Target, Glutaredoxin 2 from Deinococcus: MTDSAAAPLPSTPLIPVFYTRASCKLCQQAEALLRAWEVPFQRVDIAGDEDLIARYGHHVPVLTLPLPGGERTLHRGPLTRSSLPALQLRLIRLRRELSSAPRQLH

Starting nanobody binder, numbered sequentially along the chain: DVQLVESGGGLVQAGGSLRVSCAASGRTSSLRVMGWFRQAPGKEREFVAAIYWIVGAAYYADSVKGRFTISRDSAKNTVYLQMNSLKPEDTAVYYCAAIRGFRDGPISGPGNYDYWGQGTQVTVSS

Predicted starting complex, target first:
């Protein structure tokens, strides 16, 4: 019996989605910090998308990770220099969990 | 308000390849995940693959990993499933499915999908 339990990593590298909007100064600051610390992300402007505005409009900036169990929130709200180490540790842990997800779910 | 139409099914010999497509039409702007499920006669519908629309992150059932590739063309609102190294066990009706908005459950769960196509038959002969 094959003992595969978890979905593998995606065919493209798994990177966070960064939800933002142009009129959001905290989003601009967060984006600048992510770039300065060389944290890769896919930028998504929520303007013009009713579902994204409803879900994230009062919470931007928001970072998520699109996982098999759903899109998990990594961070929401202001991102500061002191937030970055915890964010990066969380990313490392989530990526490890995905690639080493337990084959013992049986 | 969203219609999904599969195409590209057919008969293929074991070891062969086939590509199925699913075109989405209607109110497609809120689609977040598109996926493929399959159902063989007398069996339950099973997850095959899904892709997160915005980022392109793709996930697969263990039974198809390394053989099948899901991809998307955002401009055409179309998702593809490239099926290589086909086996008789892959014979099934393949259904395209989509999630509108956000769901907090696994993308492998058929109950989380809002829209379904009519299916396309894939038959793998030995």
């Amino acid at each position: 019996m094959t003992d595969s339990a978890a979905a593998p990593l995606p065919s493209t590298p798994l990177i966070p989605v960064f939800y933002t909007r142009a009129s959001c100064k905290l989003c601009q600051q967060a984006e600048a910090l992510l770039r300065a610390w060389e944290v890769p992300f896919q930028r998504v402007d929520i303007a013009g998308d009713e579902d994204l505005i409803a879900r994230y409009g009062h919470h931007v900036p928001v970072l998520t990770l699109p996982l098999p169990g759903g899109e998990r929130t990594l961070h929401r709200g202001p991102l500061t220099r002191s937030s970055l180490p915890a964010l990066q540790l969380r990313l490392i842990r989530l990526r490890r969990e995905l690639s080493s997800a337990p084959r013992q779910l049986h | 308000d969203v219609q999904l139409v599969e195409s590209g099914g057919g008969l293929v010999q074991a070891g062969g390849s086939l590509r199925v497509s699913c075109a989405a039409s209607g109110r497609t702007s809120s689609l977040r995940v598109m996926g493929w499920f399959r159902q063989a006669p007398g069996k339950e519908r099973e997850f095959v693959a899904a892709i997160y629309w915005i980022v392109g992150a793709a996930y697969y059932a263990d039974s198809v990993k390394g053989r099948f590739t899901i991809s998307r063309d955002s401009a055409k609102n179309t998702v593809y499933l490239q099926m290589n190294s086909l086996k008789p066990e892959d014979t099934a009706v393949y259904y395209c499915a989509a999630i509108r908005g956000f769901r907090d459950g696994p993308i492998s769960g058929p109950g989380n999908y809002d829209y379904w196509g009519q299916g396309t038959q894939v038959t793998v002969s030995s």

All structures and effects on binding here are inferred by computation, not measured.

The first mutant changes binder tyrosine 52 to tryptophan, alanine 58 to glutamate and aspartate 104 to arginine. It ranks far lower than the start, which remains the incumbent. Tyr52 originally hydrogen-bonds to the target's Leu67 backbone, and Asp104 pairs with target Arg55. Arginine could turn that attraction into repulsion, but the mutant has no reliable pose to inspect.

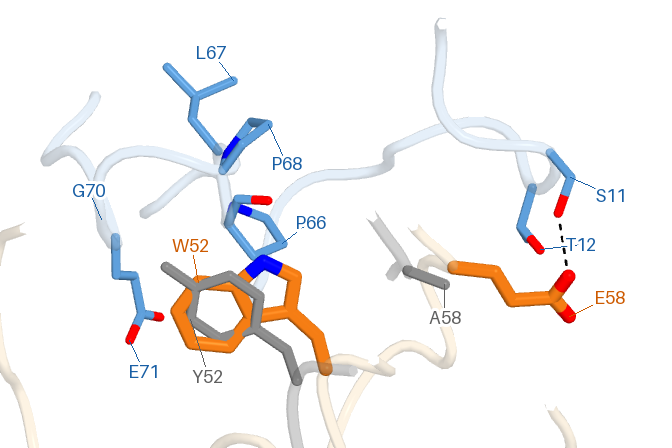
Tyrosine 52 to tryptophan and alanine 58 to glutamate near target Ser11, Pro66 and Leu67, with old side chains gray, new ones orange and target residues blue. Only one of the repeated predictions is pictured each time, with dashes for its possible hydrogen bonds; the text goes by what most predictions agree on, which may be fewer bonds.

With serine 29 to asparagine, tyrosine 52 to threonine and isoleucine 107 to threonine, predicted affinity falls sharply. The model cannot place this mutant confidently. Small, polar threonines may poorly replace Tyr52 against target Pro66 and Leu67, and Ile107 against target Pro68.

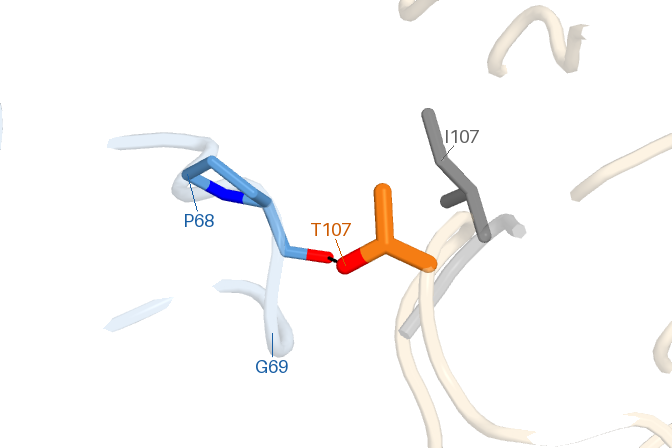
Isoleucine 107 to threonine beside target Pro68 and Gly69.

Leucine 31 to asparagine, isoleucine 54 to threonine and phenylalanine 102 to alanine together rank higher and become the incumbent. Position 31 has no steady contact either way, Thr54 only grazes target Val44, and Ala102 gives up packing along the target's Asp51–Tyr56 stretch. The binder shifts: Arg32 loses its salt bridge to target Asp49, while Tyr52 gains a hydrogen bond to the target's Gly70 backbone. Removing bulk may allow better seating.

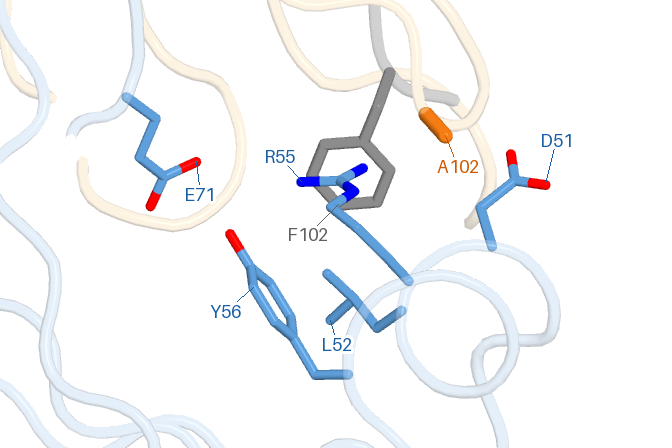
Phenylalanine 102 to alanine beside target Asp51, Leu52, Arg55 and Tyr56.

Changing serine 29 to isoleucine, serine 30 to tyrosine and isoleucine 107 to leucine is expected to hurt. Ile29 and Tyr30 merely brush target Asp51, while Leu107 preserves the contacts with target Pro68. The shifted pose adds hydrogen bonds elsewhere but separates binder Tyr59 from target Leu98, possibly the costlier change.

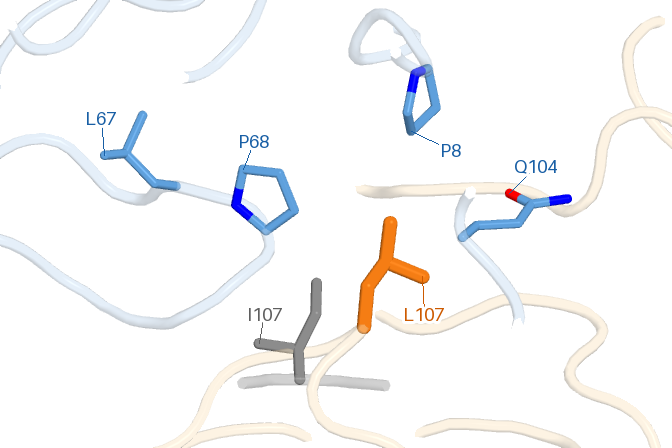
Isoleucine 107 to leucine near target Leu67 and Pro68.

A mutant carrying serine 30 to isoleucine, tyrosine 52 to tryptophan and isoleucine 107 to glutamine is far less likely to bind, by the model. Its placement is uncertain. The incumbent's Tyr52 hydrogen-bonds to the target backbone at Leu67, Gly70 and Glu71, a network that tryptophan, lacking a hydroxyl, probably cannot reproduce.

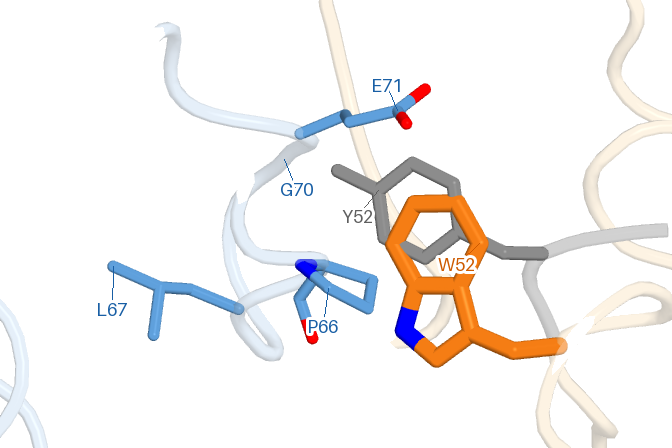
Tyrosine 52 to tryptophan among target Pro66, Leu67, Gly70 and Glu71.

Predicted affinity falls steeply with arginine 32 to isoleucine, arginine 100 to lysine and isoleucine 107 to alanine. In the incumbent, Arg32 and Arg100 form salt bridges with target Glu71 and Asp51, respectively. Disturbing these while shrinking the side chain against target Pro68 could be responsible, though no dependable pose emerges.

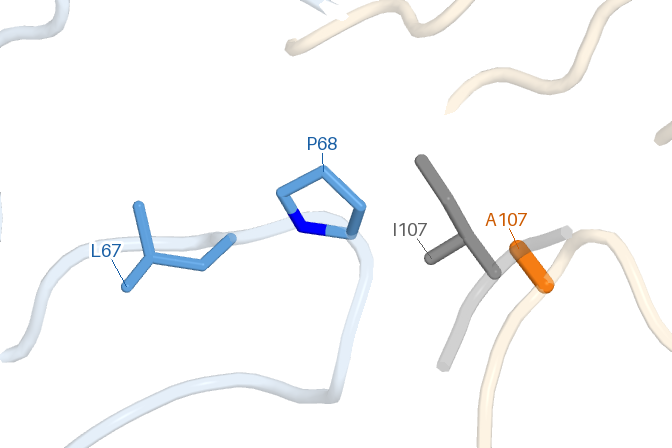
Isoleucine 107 to alanine beside target Leu67 and Pro68.

Serine 30 to asparagine plus tyrosine 52 to histidine ranks far lower and leaves the pose unresolved. Ser30 hardly reaches target Asp51, so suspicion falls on position 52, where histidine may be too short for tyrosine's hydrogen bonds.

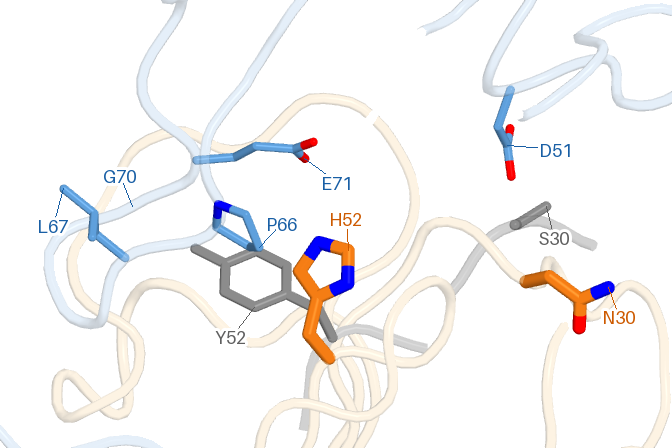
Tyrosine 52 to histidine and serine 30 to asparagine, with target Asp51, Leu67 and Gly70.

Together, serine 30 to glutamate and arginine 32 to lysine are expected to reduce affinity. Lys32 retains the salt bridge to target Glu71 and, like arginine, lies near target Arg55. Glu30 presses a negative charge against target Asp51, making that repulsion the likelier cause.

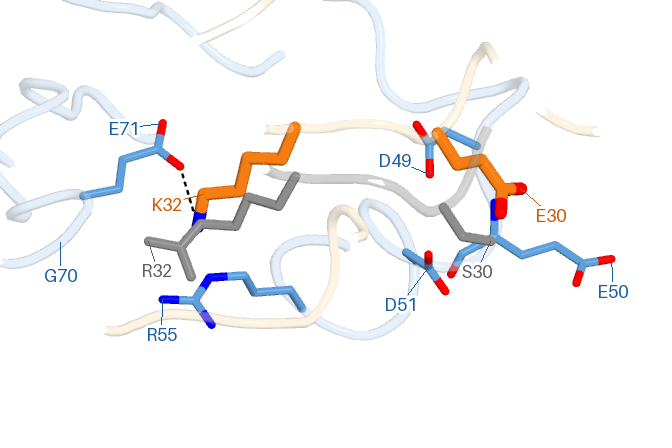
Serine 30 to glutamate and arginine 32 to lysine near target Asp51, Arg55 and Glu71.

Arginine 27 to tyrosine, serine 30 to threonine and arginine 100 to lysine leave predicted affinity essentially unchanged, and the incumbent stays. The arginines' salt bridges to target Glu50 and Asp51 disappear. In the shifted pose, Thr30 hydrogen-bonds to target Asp49 and binder Asp104 meets target Glu71, perhaps compensating.

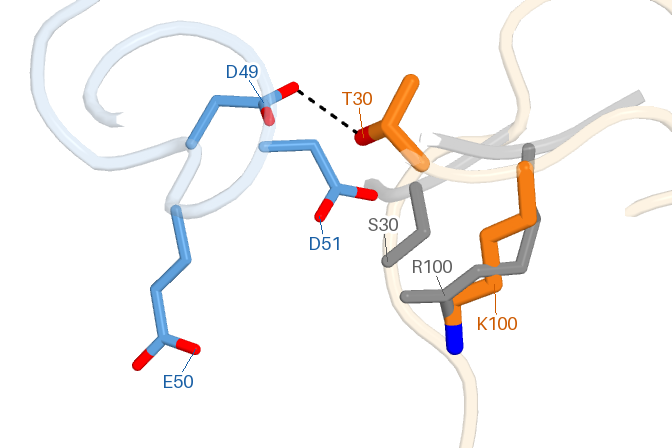
Serine 30 to threonine and arginine 100 to lysine beside target Asp49, Glu50 and Asp51.

The combination of tyrosine 59 to asparagine, aspartate 104 to threonine and serine 108 to alanine ranks far lower. Tyr59 hydrogen-bonds to the target's Pro66 backbone and spreads across target Pro66, Leu67, Pro68 and Leu98; asparagine keeps only Pro68. As the binder moves, Thr104 loses the hydrogen bond to target Glu71 and Ala108 leaves target Leu105, so the damage may be shared.

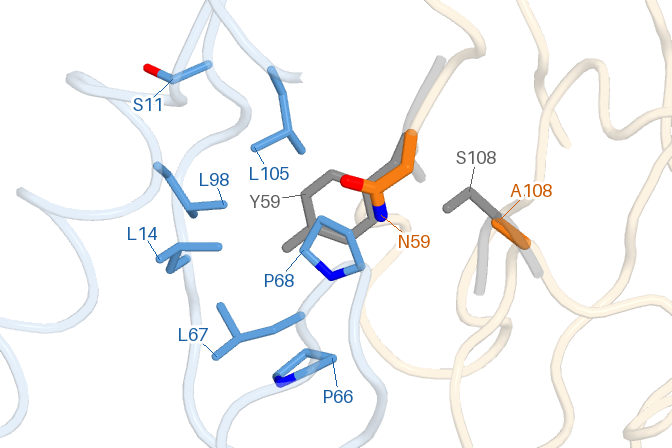
Tyrosine 59 to asparagine and serine 108 to alanine, with target Pro66, Pro68, Leu98 and Leu105.

By the model, tyrosine 59 to arginine with glycine 105 to arginine makes binding much less likely. No trustworthy pose results. Flexible, charged Arg59 presumably suits the target's nonpolar patch less than a ring does, and Arg105 may crowd the target's Pro68–Gly70 turn, which glycine only skims.

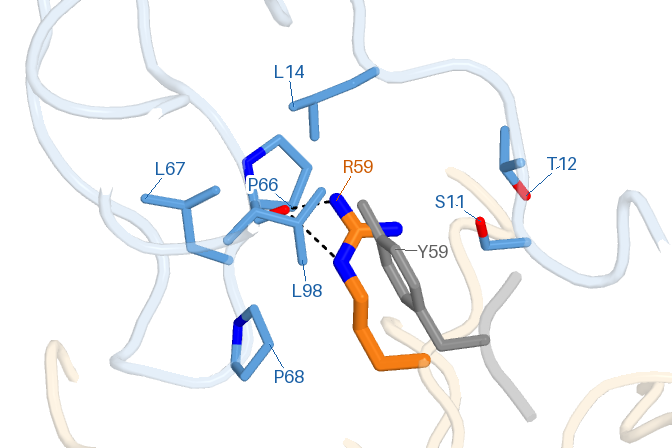
Tyrosine 59 to arginine near target Pro66, Leu67, Pro68 and Leu98.

With alanine 58 to asparagine, isoleucine 99 to arginine and serine 108 to valine, predicted affinity rises, and all three carry forward. Asn58 grazes target Pro10 and Ser11, while position 99 still lacks steady contact. Val108 rests on target Leu105 as serine did, plausibly a better hydrophobic match. Elsewhere, binder Ser30, Thr54 and Ala102 gain contacts with target Asp49, Val17 and Asp51, respectively. No single substitution can be credited.

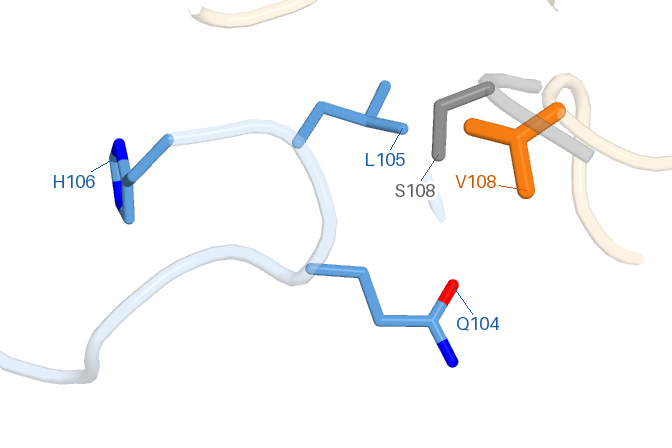
Serine 108 to valine beside target Gln104, Leu105 and His106.

Serine 29 to glycine, glycine 56 to glutamine and glycine 105 to serine rank lower as a set. Gln56 engages target Thr12, and Ser105 stays in light contact. However, Gly29 abandons target Asp51, and the shift pulls binder Ser30 off target Asp49 and binder Asn31 off target Tyr19 and Leu52. These CDR1 losses may outweigh new packing elsewhere.

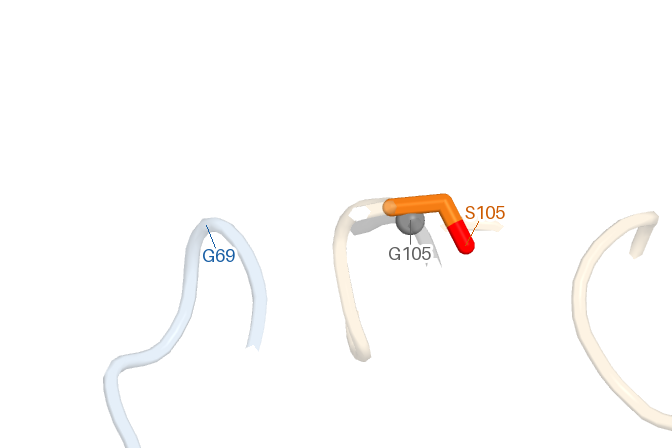
Glycine 105 to serine next to target Gly69.

Changing tyrosine 52 to arginine, asparagine 58 to glutamine and glycine 105 to serine is expected to hurt badly. The model finds no convincing placement. Asn58 and Gly105 make only glancing contacts in the incumbent, so losing Tyr52's ring and hydroxyl is the likeliest explanation.

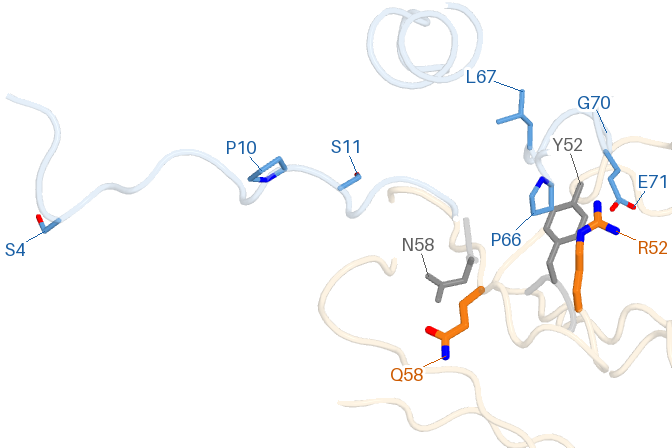
Tyrosine 52 to arginine and asparagine 58 to glutamine near target Ser11, Pro66 and Leu67.

For arginine 103 to asparagine, aspartate 104 to glycine and glycine 105 to leucine, predicted affinity falls. Target Arg55 loses both its hydrogen bond to the binder backbone at 103 and its salt bridge with Asp104, while Leu105 finds little to pack against. New CDR1 hydrogen bonds in the shifted pose apparently fail to compensate.

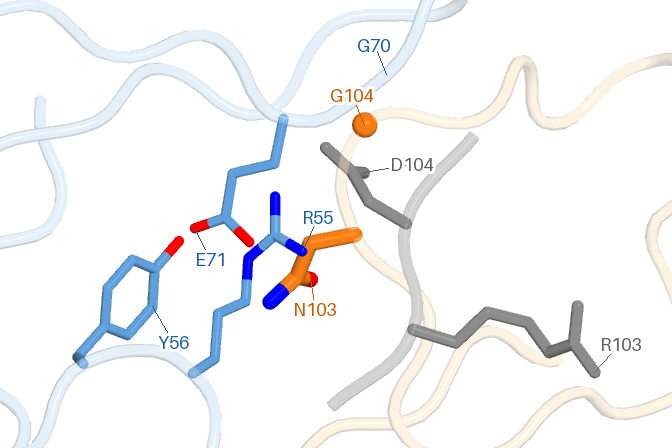
Aspartate 104 to glycine and arginine 103 to asparagine beside target Arg55, Gly70 and Glu71.

A mutant with arginine 100 to glutamine, glycine 101 to threonine and arginine 103 to glycine ranks lower. Neutral Gln100 forfeits the salt bridge to target Asp51, and the CDR3 backbone loses its hydrogen bonds to target Asp51 and Arg55. Moving the glycine may reshape the loop, and binder Arg27 pairing with target Asp51 instead seems insufficient.

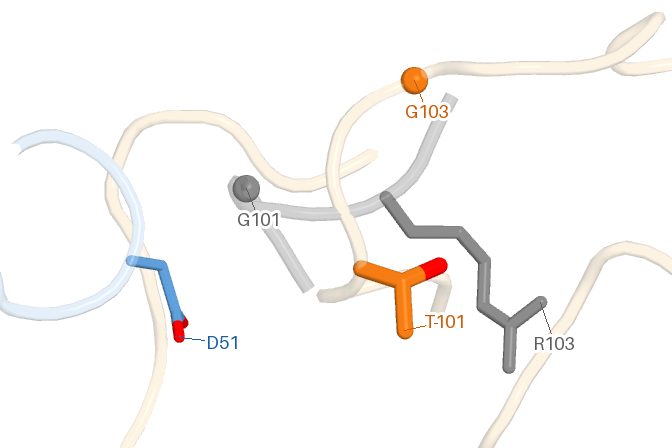
Arginine 103 to glycine and glycine 101 to threonine, with target Asp51.

Tyrosine 52 to tryptophan, alanine 57 to leucine and alanine 102 to leucine are expected to reduce affinity greatly. Trp52 still lies against target Pro66 but loses the hydrogen bonds to the target's Leu67 and Gly70 backbone. Leu57 adds packing with target Thr12, Leu14 and Pro66, and Leu102 contacts target Asp51 as alanine did. Extra nonpolar surface appears a poor exchange for those bonds.

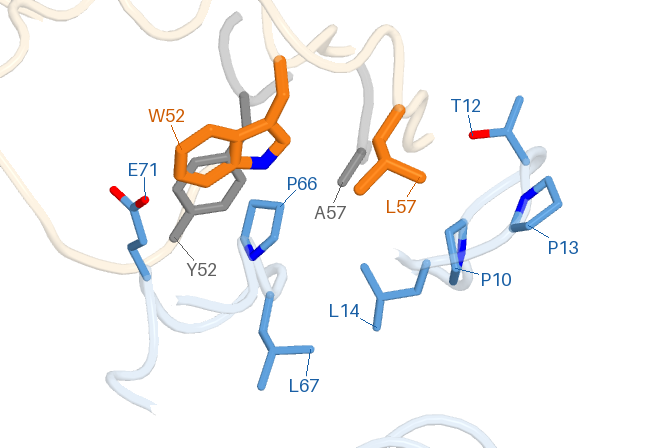
Tyrosine 52 to tryptophan and alanine 57 to leucine near target Thr12, Leu14, Pro66 and Glu71.

Asparagine 58 to glutamine with isoleucine 107 to valine is expected to enhance affinity, and this mutant becomes the incumbent. Gln58 has no lasting contact, while Val107 keeps isoleucine's packing and backbone hydrogen bond with target Pro68. Binder Val55, Asp104 and Pro106 gain packing against target Pro66, Glu71 and Gly69, respectively. The smaller valine may let the loops settle closer, although its effect is not isolated.

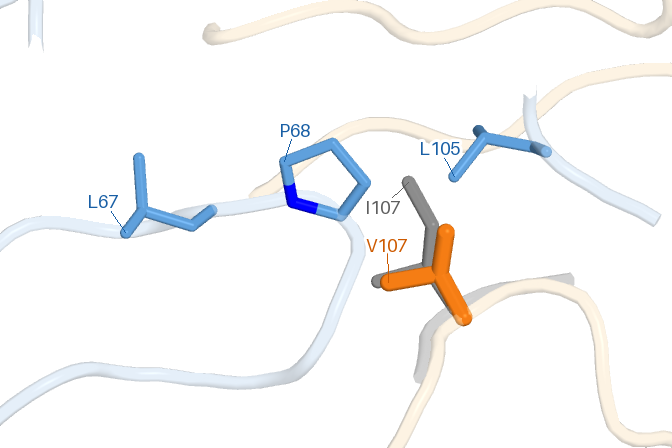
Isoleucine 107 to valine beside target Leu67, Pro68 and Leu105.

This incumbent is the best design overall and ranks far higher than the start, with a confidently predicted interface. It carries Asn31, Thr54, Gln58, Arg99, Ala102, Val107 and Val108.

Final sequence: DVQLVESGGGLVQAGGSLRVSCAASGRTSSNRVMGWFRQAPGKEREFVAAIYWTVGAQYYADSVKGRFTISRDSAKNTVYLQMNSLKPEDTAVYYCAARRGARDGPVVGPGNYDYWGQGTQVTVSS

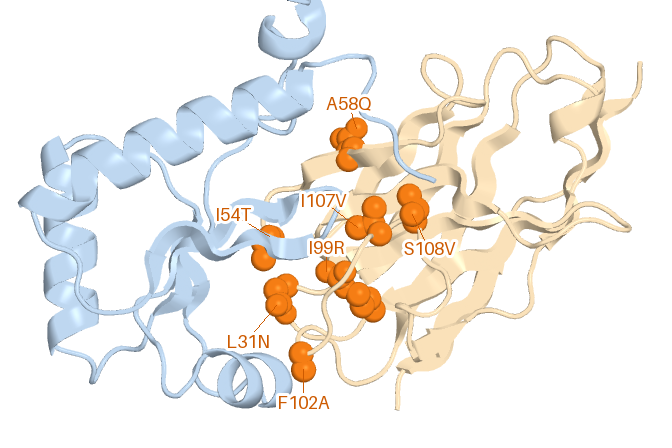
The final complex, with the target pale blue, the binder pale orange and side chains differing from the start as orange spheres.

The predictions favor a binder that grips the target's Pro66–Glu71 segment with Tyr52 and Tyr59, combining aromatic packing with hydrogen bonds to the target backbone. Every mutant replacing either tyrosine ranks far lower, though always alongside other substitutions. Compact hydrophobic side chains at binder positions 107 and 108 appear to suit target Pro68 and Leu105.

At the target's Asp51 and Arg55, the model favors complementary charges from binder Arg100 and Asp104, supported by backbone hydrogen bonds from Gly101 and Arg103. Small residues at binder positions 54 and 102 accompany a predicted gain. The predictions argue against a negative charge at binder position 30, polar or very small residues at 107, and CDR3 changes that release target Arg55.